# Mutating a nanobody against a bacterial glutaredoxin

Target, a glutaredoxin from the Terrabacteria group (possibly one domain of a longer protein): MTTTTAHEFADPASIVVYGVDTCEDTTRAREHLTAVGRDFRYVRLDEETGTRQRLHDAGWMATPVVVTPAGELHVEPSDEILDEIVAATAD

Starting binder, a nanobody of 118 residues: QVQLVEYGGGSVQAGGYLRLSCVASGSTFSTNAMGWYRQAPGKERELVASISGKGRTNYADSVKGRFTISRDNAKNTVYLQMNSLKPEDTAVYYCAASDPDDFFDLYWGQGTQVTVSS

Here is the predicted structure of the unmutated complex.
């Protein structure tokens, strides 16, 4: 799992999930967060092409990218890592 | 269309080092983000290191301080210097390239085996 601090992609009010609907791992992450009752903001990279370019320029190549309000960036987090993110992040 | 060929895999003992290289052909290399992924048996493929066309690098926490990614645009080549290797680094390592216009449609190499014995 790749973790880094990336405030430029953070939203202080929410966990943010960057991805596309056709990505199985994006769907799994979103379904998991929903199942544990955690709200999140979903950014569709097939629609938000400026944001897609910014992620690419920062060197991120895979979805989902999950960013906490504190700016911790996780690439392709497992369900176990998502649980850690939820536990570490205030509602 | 981009073709990627990895070199430099092999077997080493723990504490050793290897340098992987990936030679790209086909498209504009200097604007692509390049990266190394790895997949151990029974595990999902994971990003190890990446480098953008502008030179920004990212590393998995498990390899920070031990692995270094770099690129040589004149040779269309990306490198992964792997130091202080551990048995848990054992995996097939894949070179990947990302087209800025098709960001999540990665091009993949065929992979090279890295085996680290204790």
């Amino acid at each position: 799992m790749t973790t880094t601090t990336a405030h430029e992609f953070a939203d202080p009010a929410s966990i943010v999930v960057y991805g596309v609907d056709t990505c199985e791992d994006t769907t799994r992450a979103r379904e998991h967060l929903t199942a544990v009752g955690r709200d999140f903001r979903y950014v569709r990279l097939d629609e938000e092409t400026g944001t897609r370019q910014r992620l690419h320029d920062a060197g991120w190549m895979a979805t989902p990218v999950v960013v906490t309000p504190a700016g911790e960036l996780h690439v392709e987090p497992s369900d176990e890592i998502l649980d850690e993110i939820v536990a570490a992040t205030a509602d | 269309q981009v073709q990627l060929v990895e070199y430099g895999g092999g077997s080493v003992q723990a504490g050793g080092y290897l340098r992987l290289s990936c030679v790209a052909s086909g498209s504009t290399f200097s604007t692509n983000a390049m990266g190394w992924y790895r997949q151990a048996p029974g595990k999902e493929r994971e990003l190890v290191a990446s480098i953008s066309g502008k030179g920004r690098t990212n590393y998995a926490d498990s390899v920070k301080g031990r692995f270094t990614i770099s690129r040589d645009n004149a040779k269309n080549t990306v490198y992964l210097q792997m130091n202080s290797l551990k048995p848990e680094d054992t995996a097939v390592y894949y070179c990947a390239a990302s087209d800025p216009d098709d960001f999540f449609d990665l091009y993949w190499g065929q992979g090279t085996q890295v085996t680290v014995s204790s």

Glutaredoxins are small enzymes that use thiol chemistry to reduce disulfide bonds. The site considered here combines a helical stretch of the target (R52, Q53, H56, D57, A58) with the loop that follows it (G59 to T63), bordered by L45, D46, V20, V75, E76, the N-terminal residues M1 to T3, and E8. It is a mixed surface: acidic at D57 and E8, basic at R52, and greasy around W60 and M61.

Both the structures and the changes in binding described below were calculated by a model; none of them was observed in an experiment. Binder residues are numbered straight along the chain, not by an antibody scheme.

In the starting model, CDR2 faced the end of the helix. The side chains of S50, S52 and N58 hydrogen-bonded to the backbone of target G59, D57 and A58, while K54 and R56 formed salt bridges with D57 and E8. A33 in CDR1 sat against H56 and M61. In CDR3, P100 lay on H56, F103 on R52, L106 on M61, and F104 across L45, R52, M61, A62 and T63. This design was the first current lead.

1. The first mutant combined S50Q in CDR2 with S98Y in CDR3. S50 hydrogen-bonded through its side chain to the backbone of target G59; S98 used its own backbone to bond H56 and also touched M61. The pair is predicted to be severely harmful, and the lead stayed as it was. The model could not place this mutant reliably, so there are no new contacts to compare. Both replacements are much larger than serine, and crowding is a likely reason.

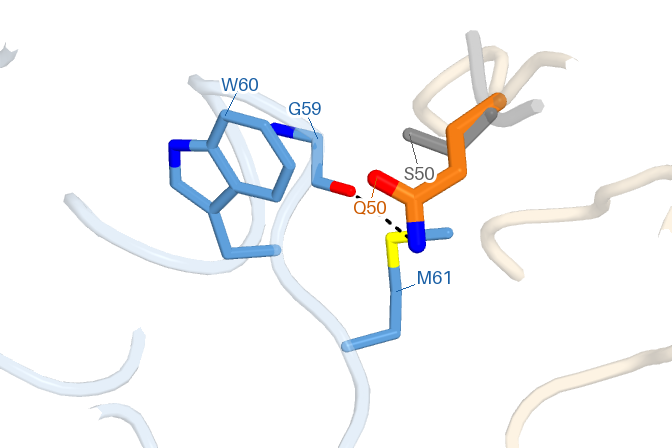
Close-up of S50Q, with the old side chain in gray, the new one in orange and target residues G59, W60 and M61 in blue. Only one of the repeated predictions is pictured each time, with dashes for its possible hydrogen bonds; the discussion ignores those that don't recur across predictions.

2. The next mutant carried A33V in CDR1 and P100N in CDR3. A33 touched target H56 and M61, and P100 rested on H56. Together the mutations are predicted to be helpful, and both were carried into the current lead. V33 kept the old contacts and added G59, while N100 stayed against H56. Elsewhere, N58 gained a hydrogen bond to the backbone of G59, and F104 reached V20 but left M61 and A62. Valine's larger greasy surface probably suits this spot, though the pair cannot be separated.

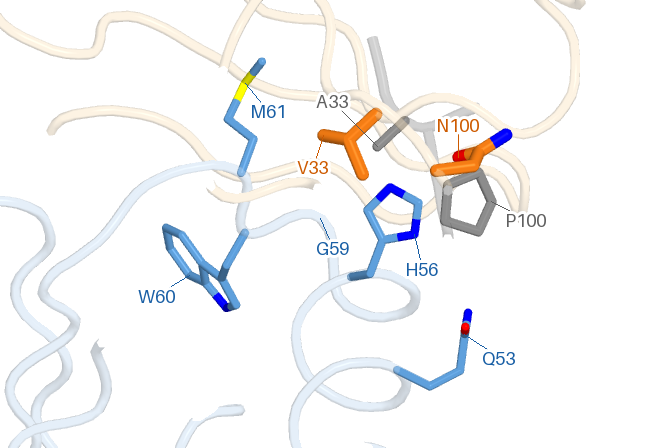
Close-up of A33V and P100N, with target residues Q53, H56, G59, W60 and M61.

3. Three CDR3 mutations came next: F103R, F104L and L106Y. In the lead, F103 covered target L45, R52, H56 and M61; F104 covered V20, L45, R52 and T63; L106 touched M61. This mutant is predicted to be harmful, and it was dropped. R103 kept only a hydrogen bond from its backbone to R52, and L104 lost T63. Y106 did find A62 and a hydrogen bond to E76, but N58 lost its bond to G59. A likely reason is that arginine brought a positive charge towards R52 in place of a broad aromatic surface.

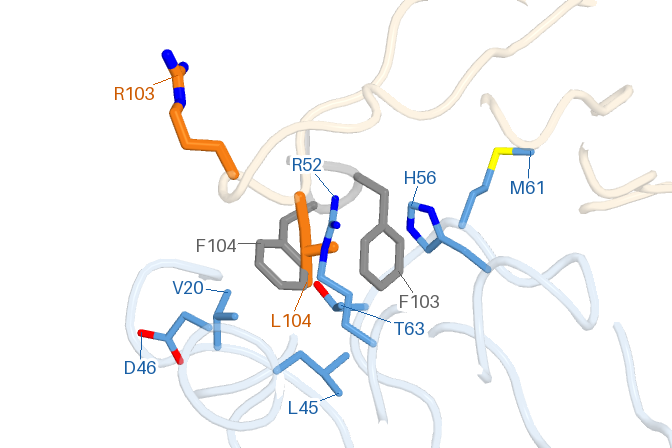
Close-up of F104L and F103R, with target residues V20, L45, D46, R52, H56, M61 and T63.

4. S52K in CDR2 was then paired with S98D in CDR3. The side chain of S52 bonded to the backbone of target D57 and rested against that residue; S98 now hydrogen-bonded to H56 through its side chain. The prediction is that this pair is severely harmful, so the lead was kept. No dependable pose came out of the model. Lysine's charge is opposite to that of D57, so charge alone does not account for the result at position 52; its much greater size may.

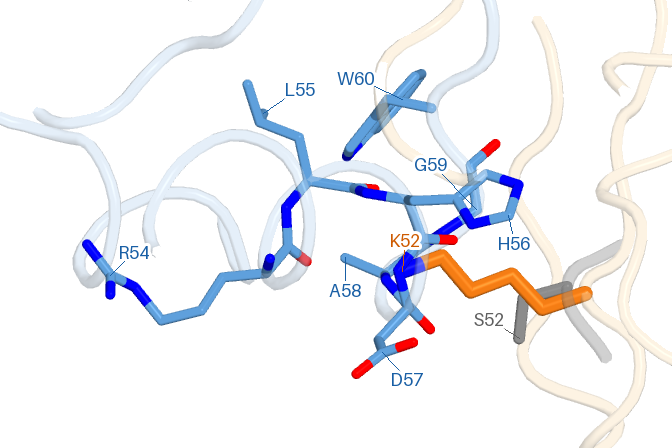
Close-up of S52K, laid onto the earlier design's pose, with target residues R54, L55, H56, D57, A58, G59 and W60.

5. Position 52 changed again in the mutant S52H, N100L. S52 held the backbone of target D57, and N100 lay on H56. The combination is predicted to be harmful, and neither mutation was kept. H52 still touched D57 but no longer bonded to its backbone. L100 spread over R52, Q53 and H56, and Y37 picked up E76. Against those gains, K54 lost its salt bridge to D57 and R56 lost the one to E8. Losing two pairings of opposite charge is the likeliest explanation.

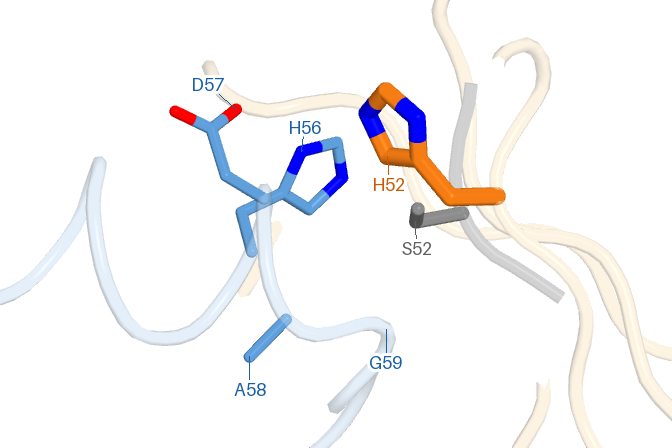
Close-up of S52H, with target residues H56, D57, A58 and G59.

6. S52L was joined to F104I in CDR3. S52 made the same bond and contact with target D57, and F104 sat among V20, L45, R52 and T63. Severe harm is predicted for this mutant, which left the lead unchanged. The model settled on no trustworthy arrangement. Leucine has no polar group with which to replace serine's hydrogen bond, a probable part of the problem, although the loss of the aromatic ring at 104 could matter as much.

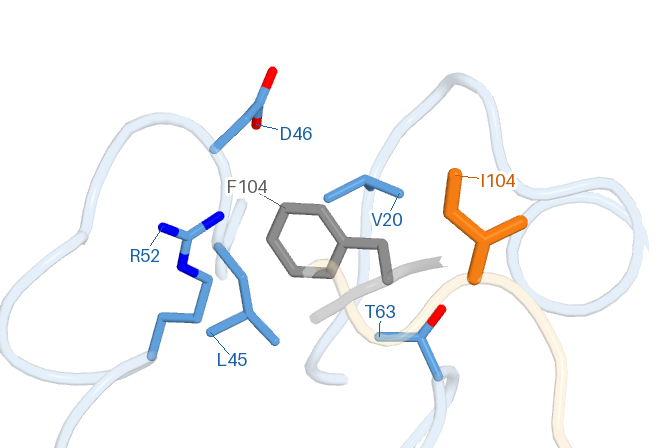
Close-up of F104I, with target residues V20, L45, D46, R52 and T63.

7. S52L returned, this time with T31L in CDR1. S52 was still bonded to the backbone of target D57, while T31 made only marginal contact with H56. This pair, too, is predicted to be severely harmful, and the lead stood. Again the pose was too uncertain to read contacts from. The lost hydrogen bond at 52 is once more a reasonable suspect, now with a different partner mutation, but neither mutant tested S52L by itself.

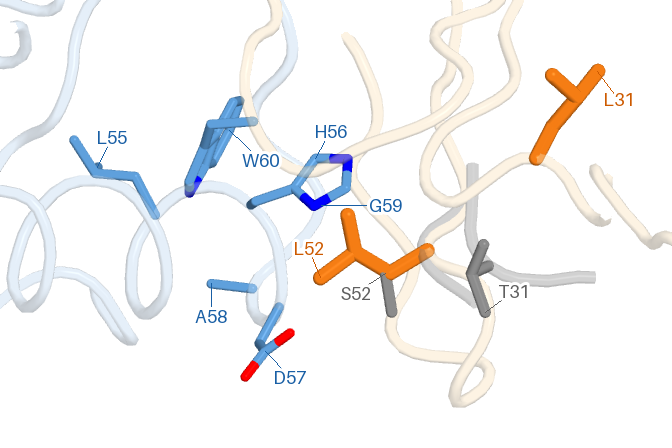
Close-up of S52L and T31L, laid onto the earlier design's pose, with target residues L55, H56, D57, A58, G59 and W60.

8. A single mutation followed: L106N, near the end of CDR3, where the leucine rested on target M61. It is predicted to be helpful, and N106 joined the current lead. The asparagine side chain hydrogen-bonded to the backbone of M61, and F103 gained contact with L55. Because nothing else changed, the benefit belongs to L106N. Probably a polar side chain serves better here by pairing with the backbone than a greasy one does by touching M61.

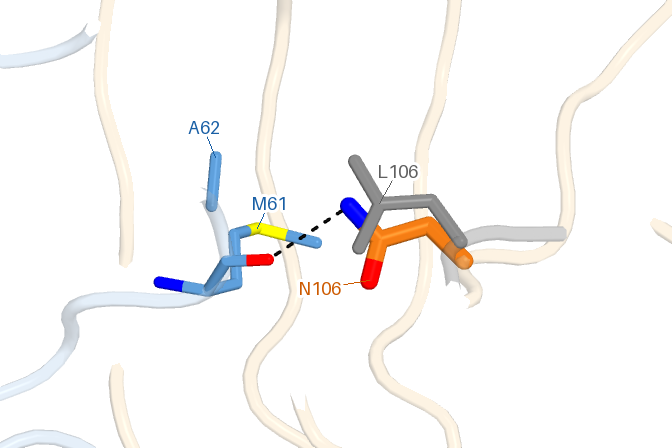
Close-up of L106N, with target residues M61 and A62.

9. K54R in CDR2 was combined with F103M in CDR3. K54 formed a salt bridge with target D57, and F103 covered L45, R52, L55, H56, W60, M61 and T63. The mutant is predicted to be severely harmful and was set aside. R54 hardly met D57, M103 kept only R52 and M61, and N106 lost its bond to the backbone of M61. The weakened charge pairing at D57 is a plausible cause, but this mutant cannot divide the blame between its two mutations.

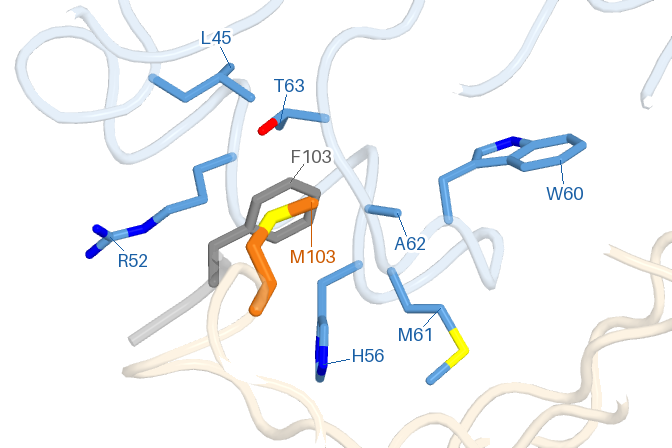
Close-up of F103M, with target residues L45, R52, H56, W60, M61, A62 and T63.

10. K54R was next made alone, again replacing the lysine that paired with target D57. On its own it is predicted to be severely harmful, so K54 stayed in the lead. R54 gave up D57 and came near R44, a target residue of the same charge. S52 also lost both its hydrogen bond and its contact with D57. F104 gained R52, L55 and W60, without rescuing the prediction. Lysine and arginine share a charge but not a size or shape, and the likely reason is that only lysine paired well with D57.

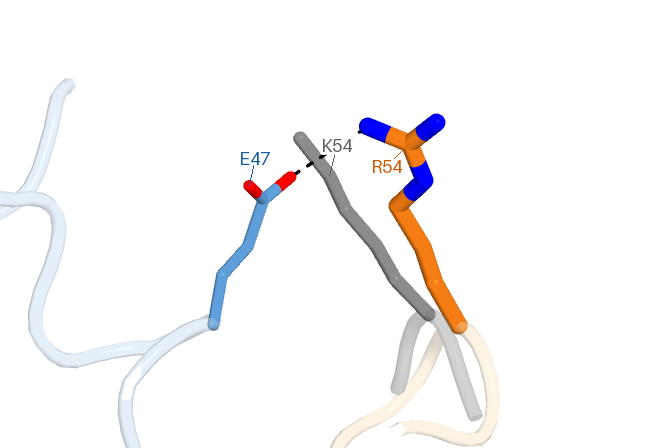
Close-up of K54R, with the old binder laid onto the new pose and target residue E47 drawn.

11. S50D in CDR2 was paired with D101S in CDR3. S50 bonded to the backbone of target G59, and D101 lay at the fringe of R52. The two together are predicted to be severely harmful; the lead did not change. The model offered no pose worth interpreting. Aspartate puts a negative charge beside a neutral, largely greasy patch, which may be a poor match, but the change at D101 clouds the reading.

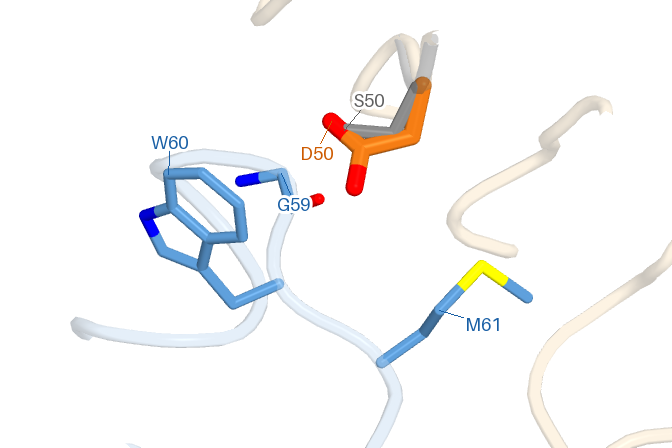
Close-up of S50D, laid onto the earlier design's pose, with target residues G59, W60 and M61.

12. This mutant held V33Y, N58Y and F103T, one mutation in each CDR. V33 touched target H56, G59 and M61; N58 bonded to the backbone of A58 and lay on W60; F103 covered its wide patch from L45 to T63. Severe harm is predicted, and all three were discarded. No binding arrangement could be trusted. Threonine offers far less surface than phenylalanine, which probably hurt, though the two added tyrosines may have contributed.

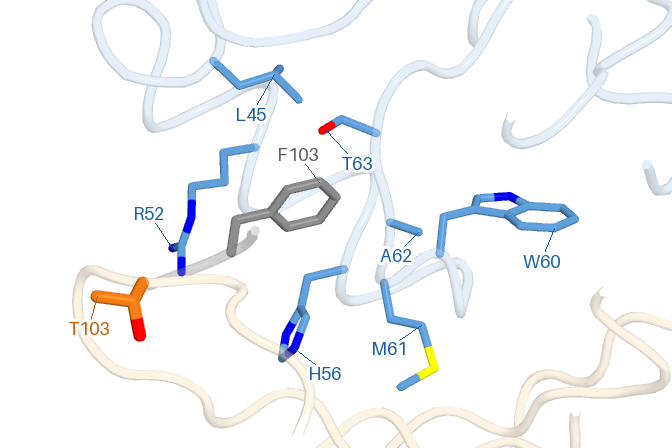
Close-up of F103T, laid onto the earlier design's pose, with target residues L45, R52, H56, W60, M61, A62 and T63.

13. T31S in CDR1 and D101G in CDR3 were both modest changes at the rim, where T31 skimmed target H56 and D101 skimmed R52. Even so, the pair is predicted to be severely harmful, and the lead was retained. Both new residues kept those slight contacts. K64, S98 and N100 gained hydrogen bonds to T3, H56 and Q53, while L47 lost W60 and F103 lost L55 and W60. The contacts do not explain so large a drop.

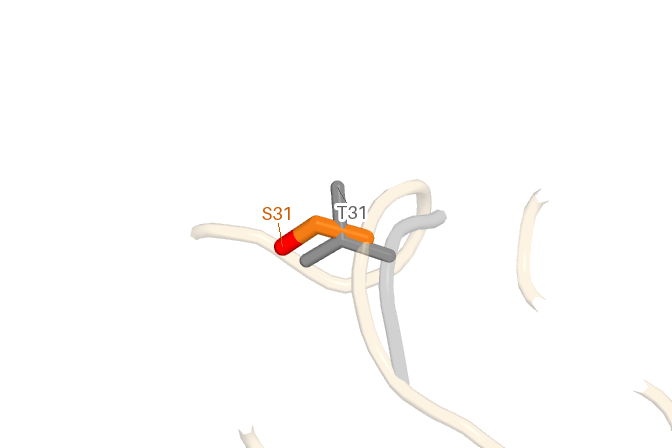
Close-up of T31S, with no target residue close enough to be drawn.

14. M34V in CDR1, S50L in CDR2 and N100Y in CDR3 came together. M34 was only just in reach of target M61, S50 bonded to the backbone of G59, and the backbone of N100 bonded to R52. The trio is predicted to be severely harmful and was rejected. Y100 looked busy, with side-chain hydrogen bonds to R52 and Q53 and contact with H56, and L50 lay on W60 and M61. But L50 could not replace serine's polar bond to G59, a likely cost. Elsewhere, S52 lost its contact with D57.

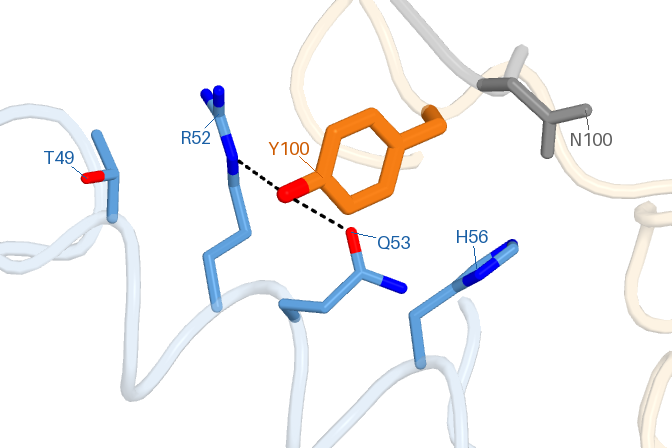
Close-up of N100Y, with target residues T49, R52, Q53 and H56.

15. G35P in CDR1 was tried with S98G in CDR3. G35 came near target M61 without much contact, and S98 hydrogen-bonded to H56 through its side chain. This mutant is predicted to be severely harmful, and the lead held. The model found no convincing pose. Glycine has no side chain with which to bond H56, a likely loss, but proline at 35 could be equally to blame.

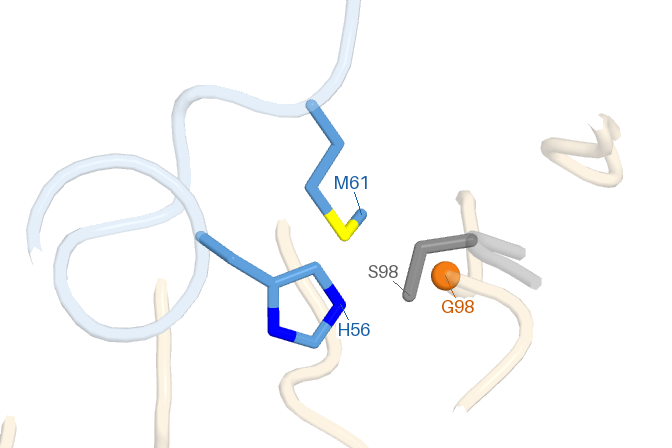
Close-up of S98G, with target residues H56 and M61.

16. N58S in CDR2 was paired with N100D in CDR3. N58 bonded to the backbone of target A58 and lay against W60, while N100 bonded to R52 through its backbone. The prediction is again one of severe harm, so both asparagines remained. The new pose was too unsure to compare. Serine is shorter than asparagine and probably could not both bond to A58 and cover W60; the share owed to N100D is unknown.

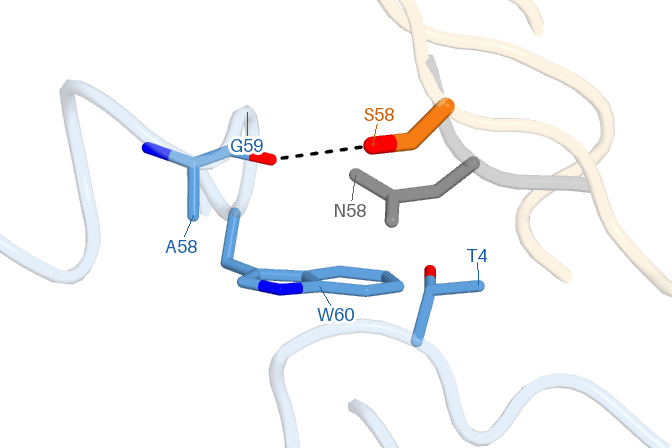
Close-up of N58S, with target residues T4, A58, G59 and W60.

17. S50T and Y59M in CDR2 were combined with F103M in CDR3. S50 bonded to the backbone of target G59, Y59 brushed T2 and T3, and F103 covered its broad patch. Together they are predicted to be helpful, and all three entered the current lead. T50 kept the bond to G59 and added contact with M61, M59 shifted towards M1, and M103 kept only L45 and R52. Threonine keeps serine's hydroxyl and adds a methyl group, which probably suits G59 and M61, but the gain belongs to the trio.

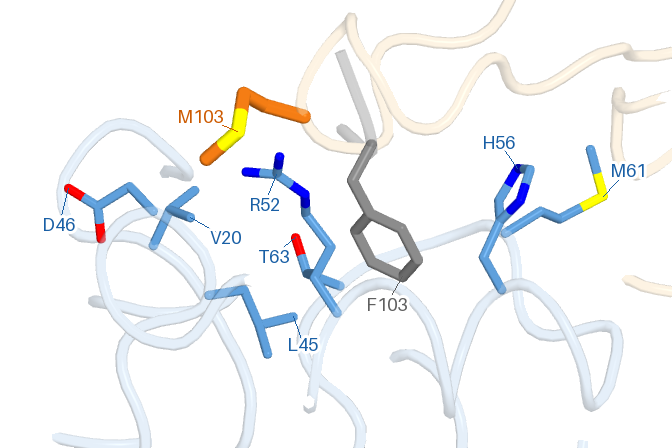
Close-up of F103M, with target residues V20, L45, D46, R52, H56, M61 and T63.

18. T31D in CDR1 and G53S in CDR2 followed. T31 grazed target H56, and G53 touched nothing on the target consistently. The pair is predicted to be helpful, and both mutations were carried forward. Neither new residue made a lasting contact of its own; the one recorded gain was N100 against Q53. That is too little to explain the improvement, and the two mutations were not separated.

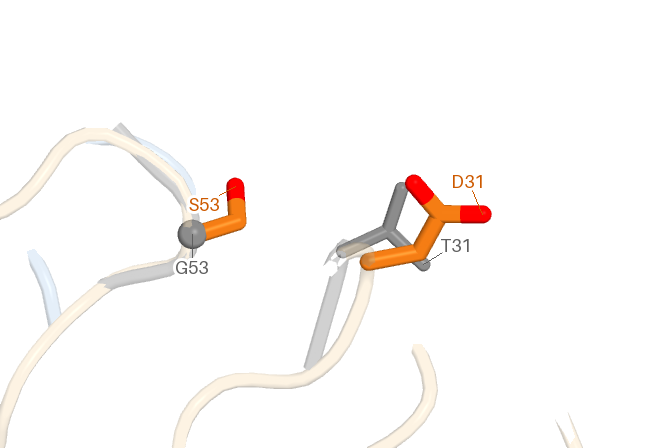
Close-up of T31D and G53S, with no target residue close enough to be drawn.

19. V33N, K54F and R56G were introduced together. V33 touched target H56, G59 and M61, K54 paired with D57, and R56 paired with E8 and lay on A58. The mutant is predicted to be severely harmful, and the lead was left alone. N33 kept the valine's contacts and added hydrogen bonds to the backbone of H56 and W60. F54, however, scarcely met D57, G56 reached nothing, and S52 lost its bond to D57. Removing two positive charges that faced acidic residues is the likely reason.

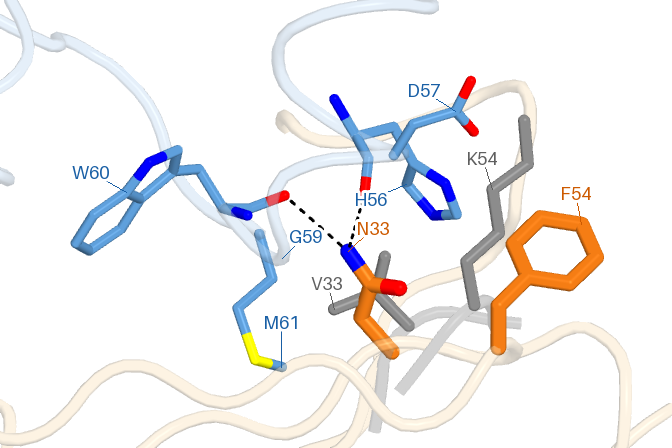
Close-up of V33N and K54F, with target residues H56, D57, G59, W60 and M61.

The best design overall is therefore the mutant from paragraph 18. It carries T31D, A33V, S50T, G53S, Y59M, P100N, F103M and L106N, and its predicted binding is far better than that of the start.

Final binder: QVQLVEYGGGSVQAGGYLRLSCVASGSTFSDNVMGWYRQAPGKERELVATISSKGRTNMADSVKGRFTISRDNAKNTVYLQMNSLKPEDTAVYYCAASDNDDMFDNYWGQGTQVTVSS

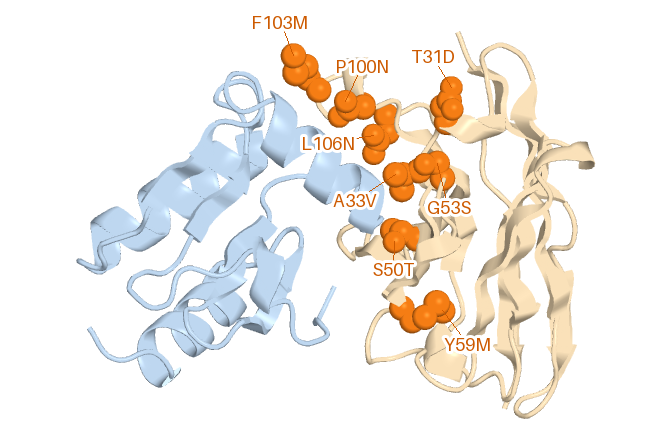
The whole final complex, with the target in pale blue, the binder in pale orange and the side chains that differ from the start as orange spheres.

What this target wants, as far as the predictions go, is a CDR2 that meets the end of the helix with small polar and positively charged side chains. The clearest case is position 54: lysine pairs with target D57, and arginine alone was enough to spoil the prediction. R56, facing E8, is also worth keeping, though it was removed only alongside other mutations. At 52, serine bonds to the backbone of D57; lysine, histidine and leucine all appeared in losing mutants, always with a partner. At 50, the predictions favor a small hydroxyl side chain, serine or threonine, over glutamine, aspartate or leucine. Asparagine at 58 bonds to the backbone and covers W60, and neither tyrosine nor serine appeared in a mutant that matched it.

In CDR1, valine at 33 suits the surface formed by H56, G59 and M61; tyrosine and asparagine there came only in losing combinations. In CDR3, asparagine at 106 has the firmest support, having helped by itself through the backbone of M61. Asparagine at 100 is favored near R52, Q53 and H56, and S98 is best left alone. Position 103 seems to want a greasy side chain: methionine failed beside K54R, which was harmful by itself, yet belonged to a winning trio. Phenylalanine at 104 is the safer choice over leucine or isoleucine, with the same caution about combined mutations.

The predictions advise against bulk at 50 and 52, against arginine at 103 near R52, and against giving up the positive charges that face D57 and E8. They also warn against counting contacts: Y100 and N33 gained hydrogen bonds in mutants that still lost, while D31 and S53 arrived in a winner with almost no contacts of their own.